A binder for this site on a bacterial protein-tyrosine phosphatase faces a mixed chemical problem. The surface is rich in acidic side chains, with aromatic and other nonpolar groups set among them, so a partner has to cover greasy patches while satisfying charges that would otherwise be bathed in water. The binder here is a nanobody, which reaches the site through its loops CDR1, CDR2 and CDR3.

Target sequence: MVKVLFVCLGNICRSPMAEFILKDIVKKRGLENEFIIDSAATSDYNEKFQIGIYPEAKDILKKMNVPFTDRISRHMKKEDYDQFDYILAMEEENIKNILKIIKEDPEHKVMRLLDFTESPRDIIDPWYYGNFDVTYNDIKYGCETFIEYVMEETNEKNNMDRN

Starting nanobody: EVQLVESGGGLVQTGDSLRLSCAASGSDFRFVQAAWFRQAPGKQRELVARVIGKRRKSYADFAKVRFTISRDTAKQTVYLQMSSLRPEDTAVYYCAVLLQGRWYWGQGTQVTVSS

Backbone model:
Amino acid sequence: MVKVLFVCLGNICRSPMAEFILKDIVKKRGLENEFIIDSAATSDYNEKFQIGIYPEAKDILKKMNVPFTDRISRHMKKEDYDQFDYILAMEEENIKNILKIIKEDPEHKVMRLLDFTESPRDIIDPWYYGNFDVTYNDIKYGCETFIEYVMEETNEKNNMDRN
Amino acid sequence: EVQLVESGGGLVQTGDSLRLSCAASGSDFRFVQAAWFRQAPGKQRELVARVIGKRRKSYADFAKVRFTISRDTAKQTVYLQMSSLRPEDTAVYYCAVLLQGRWYWGQGTQVTVSS
Repeated sequence: MVKVLFVCLGNICRSPMAEFILKDIVKKRGLENEFIIDSAATSDYNEKFQIGIYPEAKDILKKMNVPFTDRISRHMKKEDYDQFDYILAMEEENIKNILKIIKEDPEHKVMRLLDFTESPRDIIDPWYYGNFDVTYNDIKYGCETFIEYVMEETNEKNNMDRN
Repeated sequence: EVQLVESGGGLVQTGDSLRLSCAASGSDFRFVQAAWFRQAPGKQRELVARVIGKRRKSYADFAKVRFTISRDTAKQTVYLQMSSLRPEDTAVYYCAVLLQGRWYWGQGTQVTVSS
């Protein structure tokens, strides 16, 4: 069982897109029962006002035939650290704010999504700079390379556990 | 706290081989990528090779045929096997790991290739 938490500032654009894109990828690979996938925000603002997925994020998911369900933004809690194996941020600023919530990362779970790619960088908040297609493509590429990394780690563990 | 120590550099002749090593000193850590970079005098630091996980490797054009990156996760070590060295390969070679969106660097090891 692999447990993944995507984190961004608001949990209305980038991290919900990542959640549903990875859910779609694992389902298409027949792996959906091997993964628990969720998303959260570093800010509590959108949870307080019960804000859901941003409309333009839904539009891109529909355009790309990625299934999703409506959900309300939730604030990341310190307890999330023990509940997830990977805590995947969209940008460096998310990492700073995650570390304020959990204080320390002794198991090295906190990572940036595009660090799994050949082009490690931030995924820009599309709310400010306005291209949800670019954001979708970055997230999809990050998720595809992330799943390859996880599959490689799982195979290594299985080989060690055979005895 | 991540500390990286490179070794294996030195003075060699054109055509020689070298194997550079990079060890994490005194800690166990989990990183997504490891890489070798180099910086020749008066030039910008440039990527030589990277490995994502254990198997996903990519190389700069100048390195594709002659250099091989590898990673031994059990020993927390990253290697660069360099073959058919040329004078233009003369540089300080830096090991790096990518953690939490930031590159962490070793102090570098000098490779000098004479004619």

Residues are numbered sequentially along each chain, not by an antibody scheme. All structures and outcomes are computed, and none has been confirmed by experiment. Every mutation is made in the binder, and each mutant is compared with the template, the best design so far.

## Mutant 1

How would binding shift if the binder took on F29Y and K54R?

Result: It is predicted to strengthen, and this mutant becomes the template. In CDR1, tyrosine rests against target H108 just as phenylalanine does. In CDR2, R54 keeps the backbone hydrogen bond to target E152, but its salt bridge goes to E153 instead of E156, while binder R30 gives up its own bridge to E153. Arginine's broad charged tip may suit this acidic helix, though either mutation could be responsible.

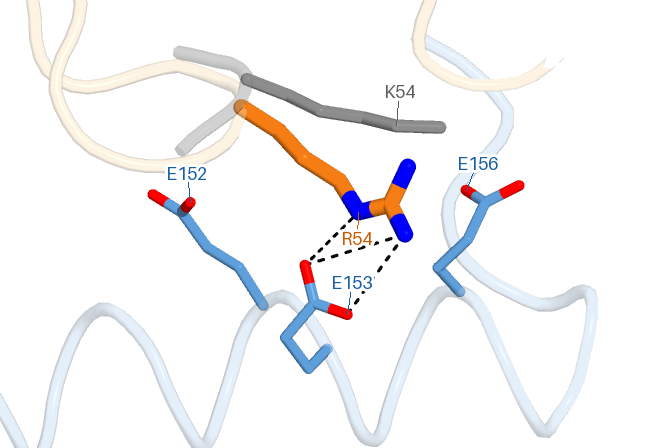
K54R beside target E152, E153 and E156, with the old side chain gray, the new one orange and target residues blue. Only one of the repeated predictions is pictured each time, with dashes for its possible hydrogen bonds; the description keeps to bonds found in a majority of the models.

## Mutant 2

Does the mutant with V32R, R55K and G101R bind less well than the template?

Result: Yes, far less well, by prediction, and no reliable pose emerges. In the template, V32 in CDR1 nestles against target M111, D115 and F116, R55 in CDR2 touches E152, and the backbone of G101 in CDR3 hydrogen-bonds to D115. Arginines may be too bulky to replace such small, closely placed residues.

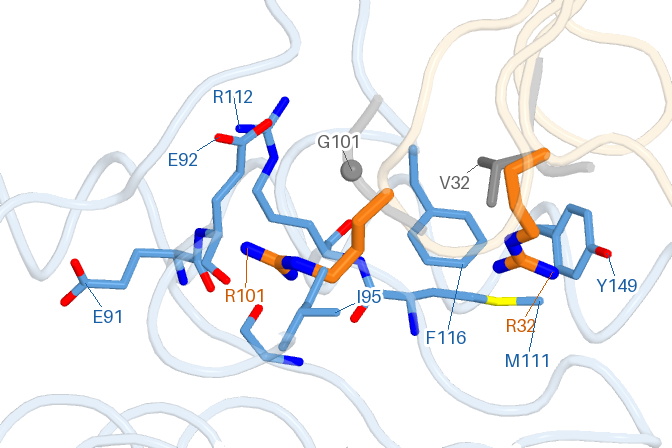
V32R and G101R laid onto the template's pose, near target E92, M111, R112 and F116.

## Mutant 3

Does the mutant with I52M, G53R and L98M hold the target more tightly?

Result: Seemingly not; its predicted grip loosens greatly, and its placement is uncertain. The template's I52 in CDR2 lies across target F116, T117 and E118, G53 grazes Y149 and E152, and L98 in CDR3 covers D115 and P120. Flexible methionines may fit less snugly than branched side chains, or arginine may lack room at 53.

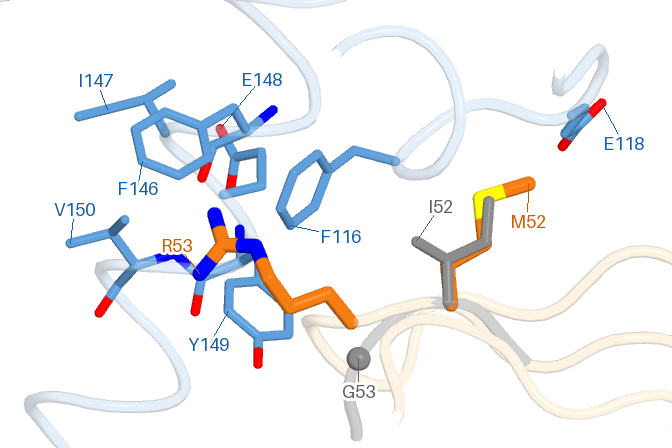
G53R and I52M laid onto the template's pose, near target F116, E118, E148 and Y149.

## Mutant 4

How would you characterise the impact of Y29R and R30L on the bound state?

Result: The modelled bound state is destabilised. R29 reaches target D85, H108 and M111, and binder S27 gains a hydrogen bond to H108. However, L30 abandons arginine's hydrogen bond to target Y86 and its packing on Y86, H108 and M111, bonding to Y149 through its backbone instead. An arginine one position along in CDR1 appears to be an incomplete substitute.

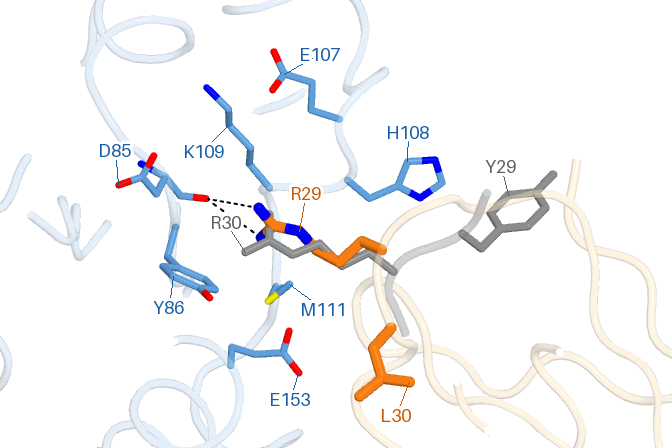
R30L and Y29R among target D85, Y86, H108 and M111.

## Mutant 5

How would binding shift with I52P and R55G?

Result: It is expected to weaken sharply, with no dependable bound arrangement. These mutations remove the side chains that cover target F116 to E118 and touch E152. Proline restricts a backbone while glycine loosens it, so together they may also reshape CDR2.

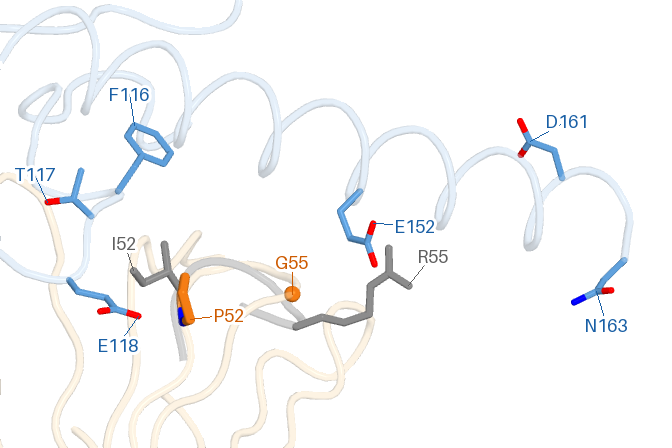
I52P and R55G with target F116, T117, E118 and E152.

## Mutant 6

Does the mutant with Q33S and I52N bind less well than the template?

Result: Yes, predicted binding is much poorer, and the docking is unresolved. The template's Q33 in CDR1 hydrogen-bonds to the backbone of target D115 and T117, which serine may be too short to reach. Asparagine at 52 would also put a polar amide where isoleucine meets the ring of target F116.

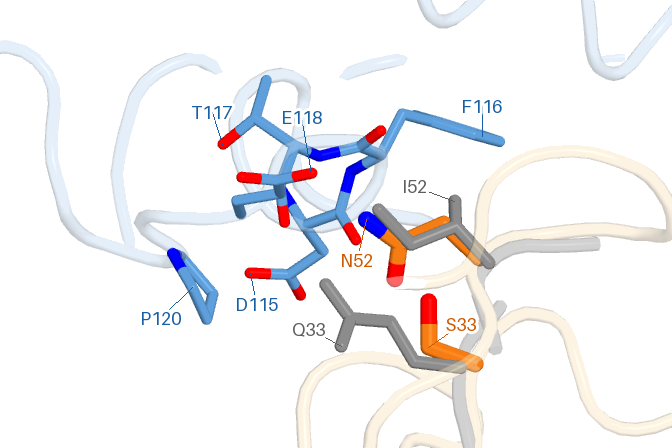
I52N and Q33S laid onto the template's pose, beside target D115, F116, T117 and E118.

## Mutant 7

Does the mutant with V32Y, R50H and R56K hold on more tightly?

Result: Seemingly not; the computed grip is far looser, and no trustworthy pose is found. Tyrosine may overfill valine's space by target M111 and F116. The CDR2 arginines that lean on target E118 and T145 are replaced too, so the cause remains open.

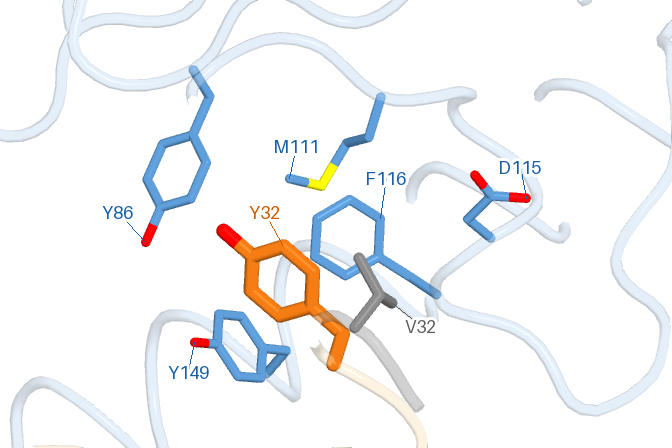
V32Y near target Y86, M111, D115, F116 and Y149.

## Mutant 8

What impact do V32Q, Q33N and L98Q have on the bound state?

Result: It is predicted to be strongly destabilised, leaving the binder without a settled position. Glutamines replace nonpolar side chains against target M111, F116 and P120, and asparagine shortens the amide that reaches the target backbone at D115 and T117. Both packing and hydrogen bonding plausibly suffer.

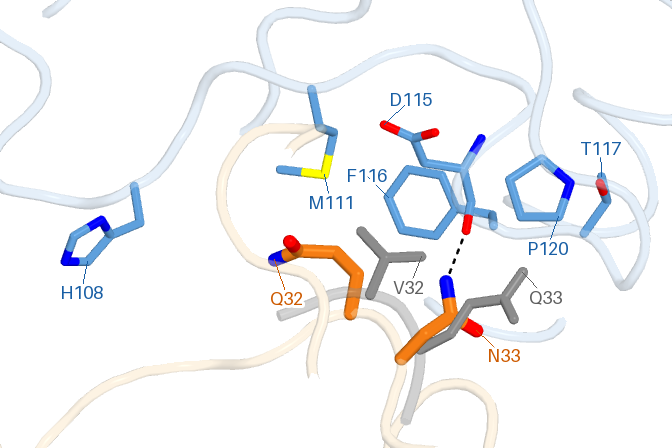
V32Q and Q33N near target M111, D115, F116 and T117.

## Mutant 9

How would binding shift with R54K and R55K?

Result: Predicted binding stays about the same, and the template is kept. K54 still contacts target E152 and E156, and binder R30 takes back the salt bridge to E153. K55 adds a backbone hydrogen bond to target E152. Preserving positive charge at this CDR2 turn seems to matter more than the choice of basic residue.

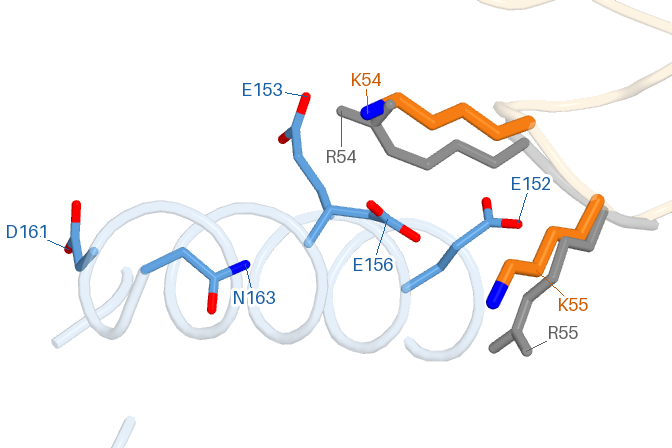
R54K and R55K beside target E152, E153 and E156.

## Mutant 10

Does the mutant with D28T and R102F bind less well than the template?

Result: Yes, it is predicted to bind less well. Position 28 in CDR1 only brushes target H108 either way. In CDR3, F102 packs against target E92, which arginine hardly reaches, and binder L99 gains contact with H108. These added contacts do not explain the decline, though losing a positive charge near a glutamate might contribute.

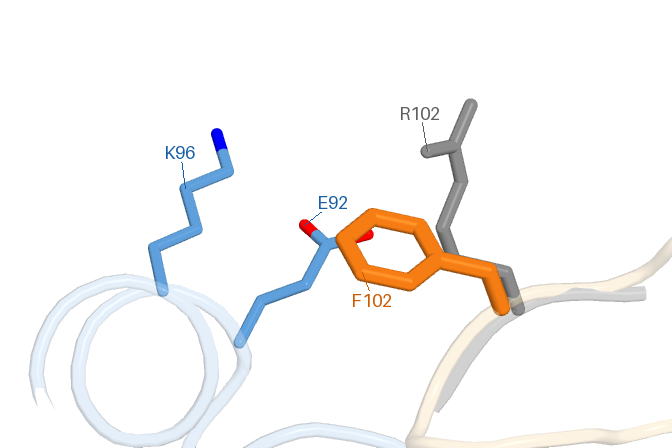
R102F near target E92 and K96.

## Mutant 11

Does the mutant with R30F and R102N hold on more tightly?

Result: Seemingly not; its modelled grip slackens greatly. F30 lies against target Y149 and forfeits arginine's contacts with Y86, H108 and M111, while position 102 remains marginal to target E92. As with leucine, a nonpolar side chain at 30 cannot supply the hydrogen bond to Y86, which is the likelier source of the loss.

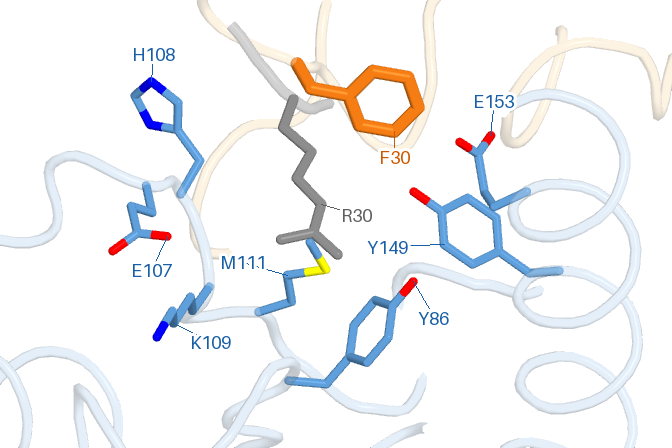
R30F among target Y86, H108, M111 and Y149.

## Mutant 12

How would you characterise the impact of V32F and G101Q?

Result: The computed bound state is severely destabilised, with no convincing pose. Phenylalanine keeps position 32 nonpolar but is much larger than valine, and glutamine adds a side chain where glycine's backbone meets target D115. Crowding at either position is a reasonable inference.

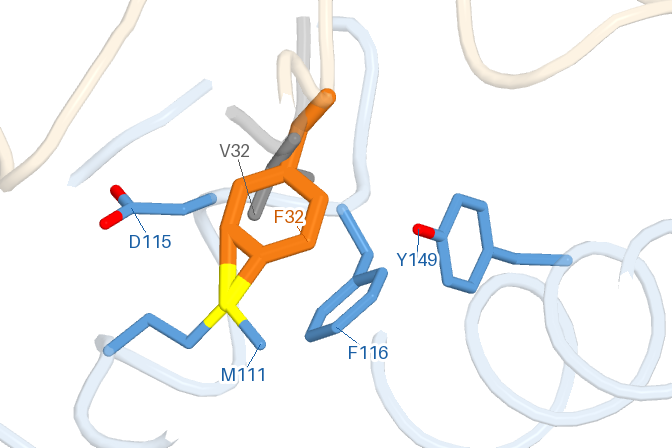
V32F near target M111, D115, F116 and Y149.

## Mutant 13

How would binding shift with I52Y and R56Y?

Result: It is predicted to weaken greatly. The tyrosines at 52 and 56 hydrogen-bond to target E118 and E148 respectively, but their packing on F116 and T145 disappears. The rest of CDR2 readjusts: binder R55 gains a salt bridge to target E152, while R54 loses its backbone bond there and R50 leaves E118. The new polar contacts apparently cannot repay the disturbed fit.

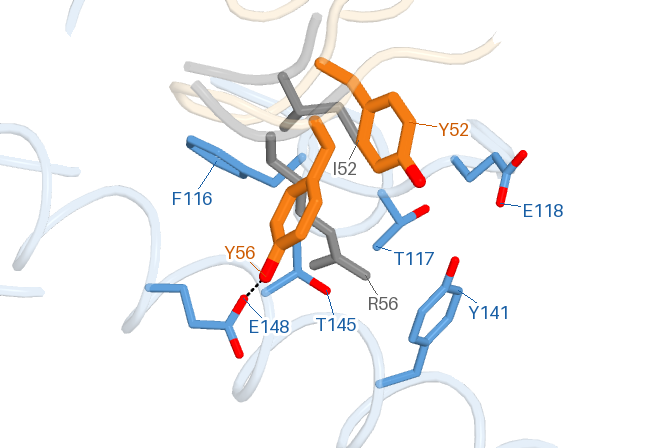
I52Y and R56Y with target F116, E118, T145 and E148.

## Mutant 14

Does the mutant with Y29F, R54T and R102Q bind less well than the template?

Result: Yes, far less well, as modelled. F29 still meets target H108, Q102 hydrogen-bonds to E92, and binder Q100 gains a bond to the backbone of V110. T54 retains only its contact with target E156, losing the E152 hydrogen bond and ceding E153 to binder R30. Removing positive charges from this acidic interface may be the cost, but no mutation is isolated.

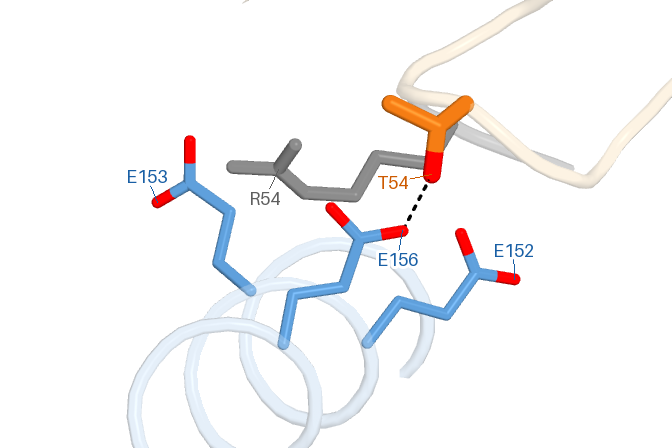
R54T beside target E152, E153 and E156.

## Mutant 15

Does the mutant with I52F, R55K and R102H hold on more tightly?

Result: Seemingly not; its predicted grip loosens. F52 covers the same target residues as isoleucine, K55 adds a backbone bond to E152, and H102 stays at the fringe of E92. Binder R56 and S58 gain polar contacts, while R54 loses its bridge to target E153. The contacts offer no clear explanation.

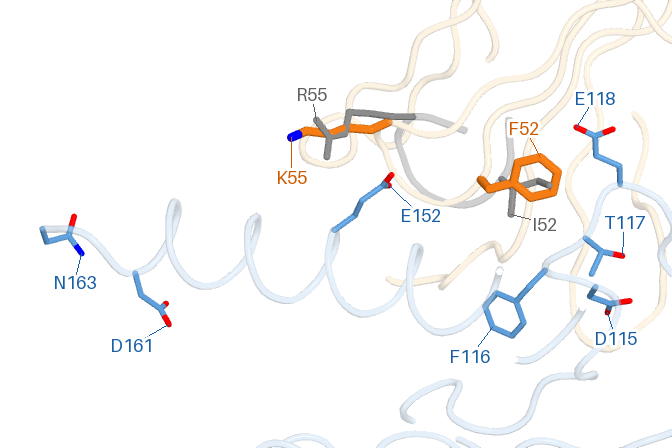
I52F and R55K with target F116, T117, E118 and E152.

## Mutant 16

What impact do D28N, I52R and S58T have on the bound state?

Result: It is predicted to be destabilised. N28 remains peripheral to target H108, and T58 loses serine's faint contact with E118. R52 forms a salt bridge with target E118 and a hydrogen bond to the backbone of F116, and binder R56 pairs with E148. Yet position 52 no longer packs on F116, suggesting that charge pairing is a poor trade for that nonpolar contact.

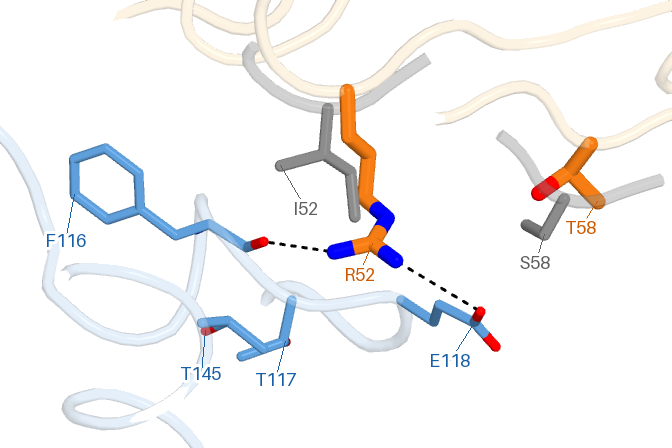
I52R and S58T near target F116, T117, E118 and T145.

## Mutant 17

How would binding shift with D28N and Q100S?

Result: It is predicted to strengthen, and this mutant becomes the template. N28 still only skims target H108. In CDR3, S100 gives up glutamine's hydrogen bond to target D105 and sits lightly by I95, D105 and V110. Meanwhile, binder L99 packs on target H108, and R56 bridges to E148. A shorter residue may let CDR3 settle, but both new contacts also occur in poorer mutants, so the explanation is tentative.

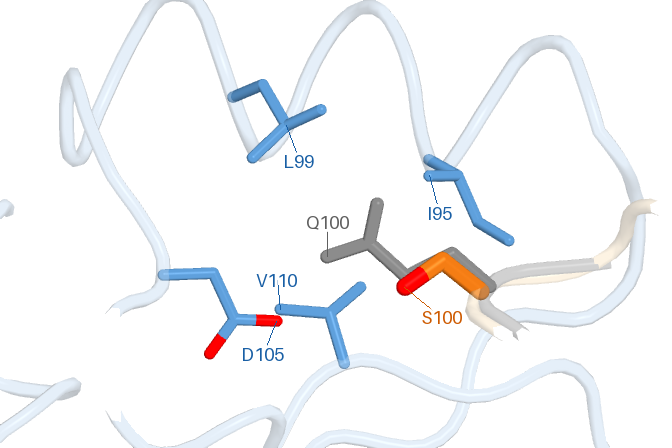
Q100S near target I95, L99, D105 and V110.

## Mutant 18

Does the mutant with A34S, L98I and S100D bind less well than the template?

Result: No, it is predicted to bind better, and it becomes the template. Position 34 in CDR1 makes no lasting target contact, and I98 preserves the packing on target D115 and P120. D100 packs against and hydrogen-bonds to target H108, despite the like charge of D105 nearby. Binder R30 adds bonds to the backbone of target D85 and H108, while R56 loses its E148 bridge. A firmer network around H108 may account for the gain, though the mutations are not tested separately.

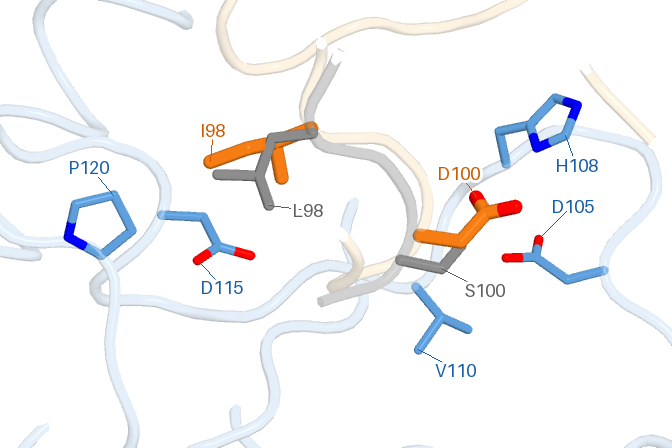
S100D and L98I with target D105, H108, D115 and P120.

## What the target asks of a binder

Mutant 18 is the best design overall, with a confidently modelled interface and far better predicted binding than the start. It carries D28N, F29Y, A34S, K54R, L98I and Q100D.

Final nanobody: EVQLVESGGGLVQTGDSLRLSCAASGSNYRFVQSAWFRQAPGKQRELVARVIGRRRKSYADFAKVRFTISRDTAKQTVYLQMSSLRPEDTAVYYCAVILDGRWYWGQGTQVTVSS

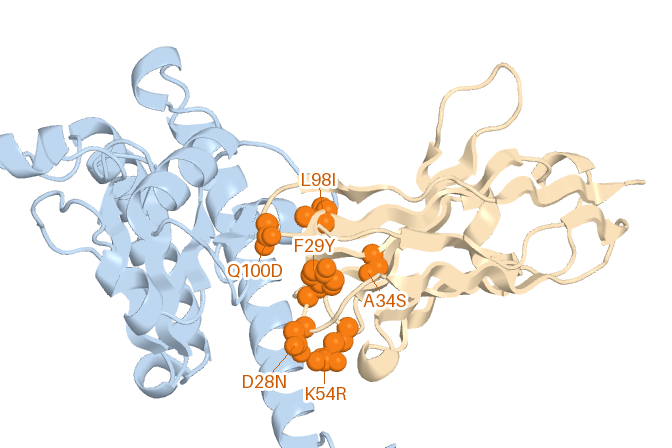
The final complex, with the target pale blue, the binder pale orange and side chains that differ from the start shown as orange spheres.

The predictions favor a compact, branched, nonpolar centre: binder V32 against target M111 and F116, I52 across F116 to E118, and leucine or isoleucine at 98 over D115 and P120. Beside these, they favor Q33 for bonding to the target backbone and glycine at 101.

Around that centre, they favor R30 reaching target Y86, and a basic residue at 54 facing the acidic helix at E152, E153 and E156. Arginine is also retained at 50, 56 and 102, and lysine appears tolerated at 55. Target H108 is best served by an aromatic residue at binder position 29, L99, and a short hydrogen-bonding side chain such as aspartate at 100.

The predictions argue against enlarging 32 or 101, replacing I52, putting a nonpolar residue at 30, or stripping positive charge from the rim. Because every mutant combines mutations, these preferences are inferred from recurring patterns. On this acidic surface, an extra salt bridge or hydrogen bond is no guarantee of better predicted binding, especially when it comes at the expense of packing on target F116.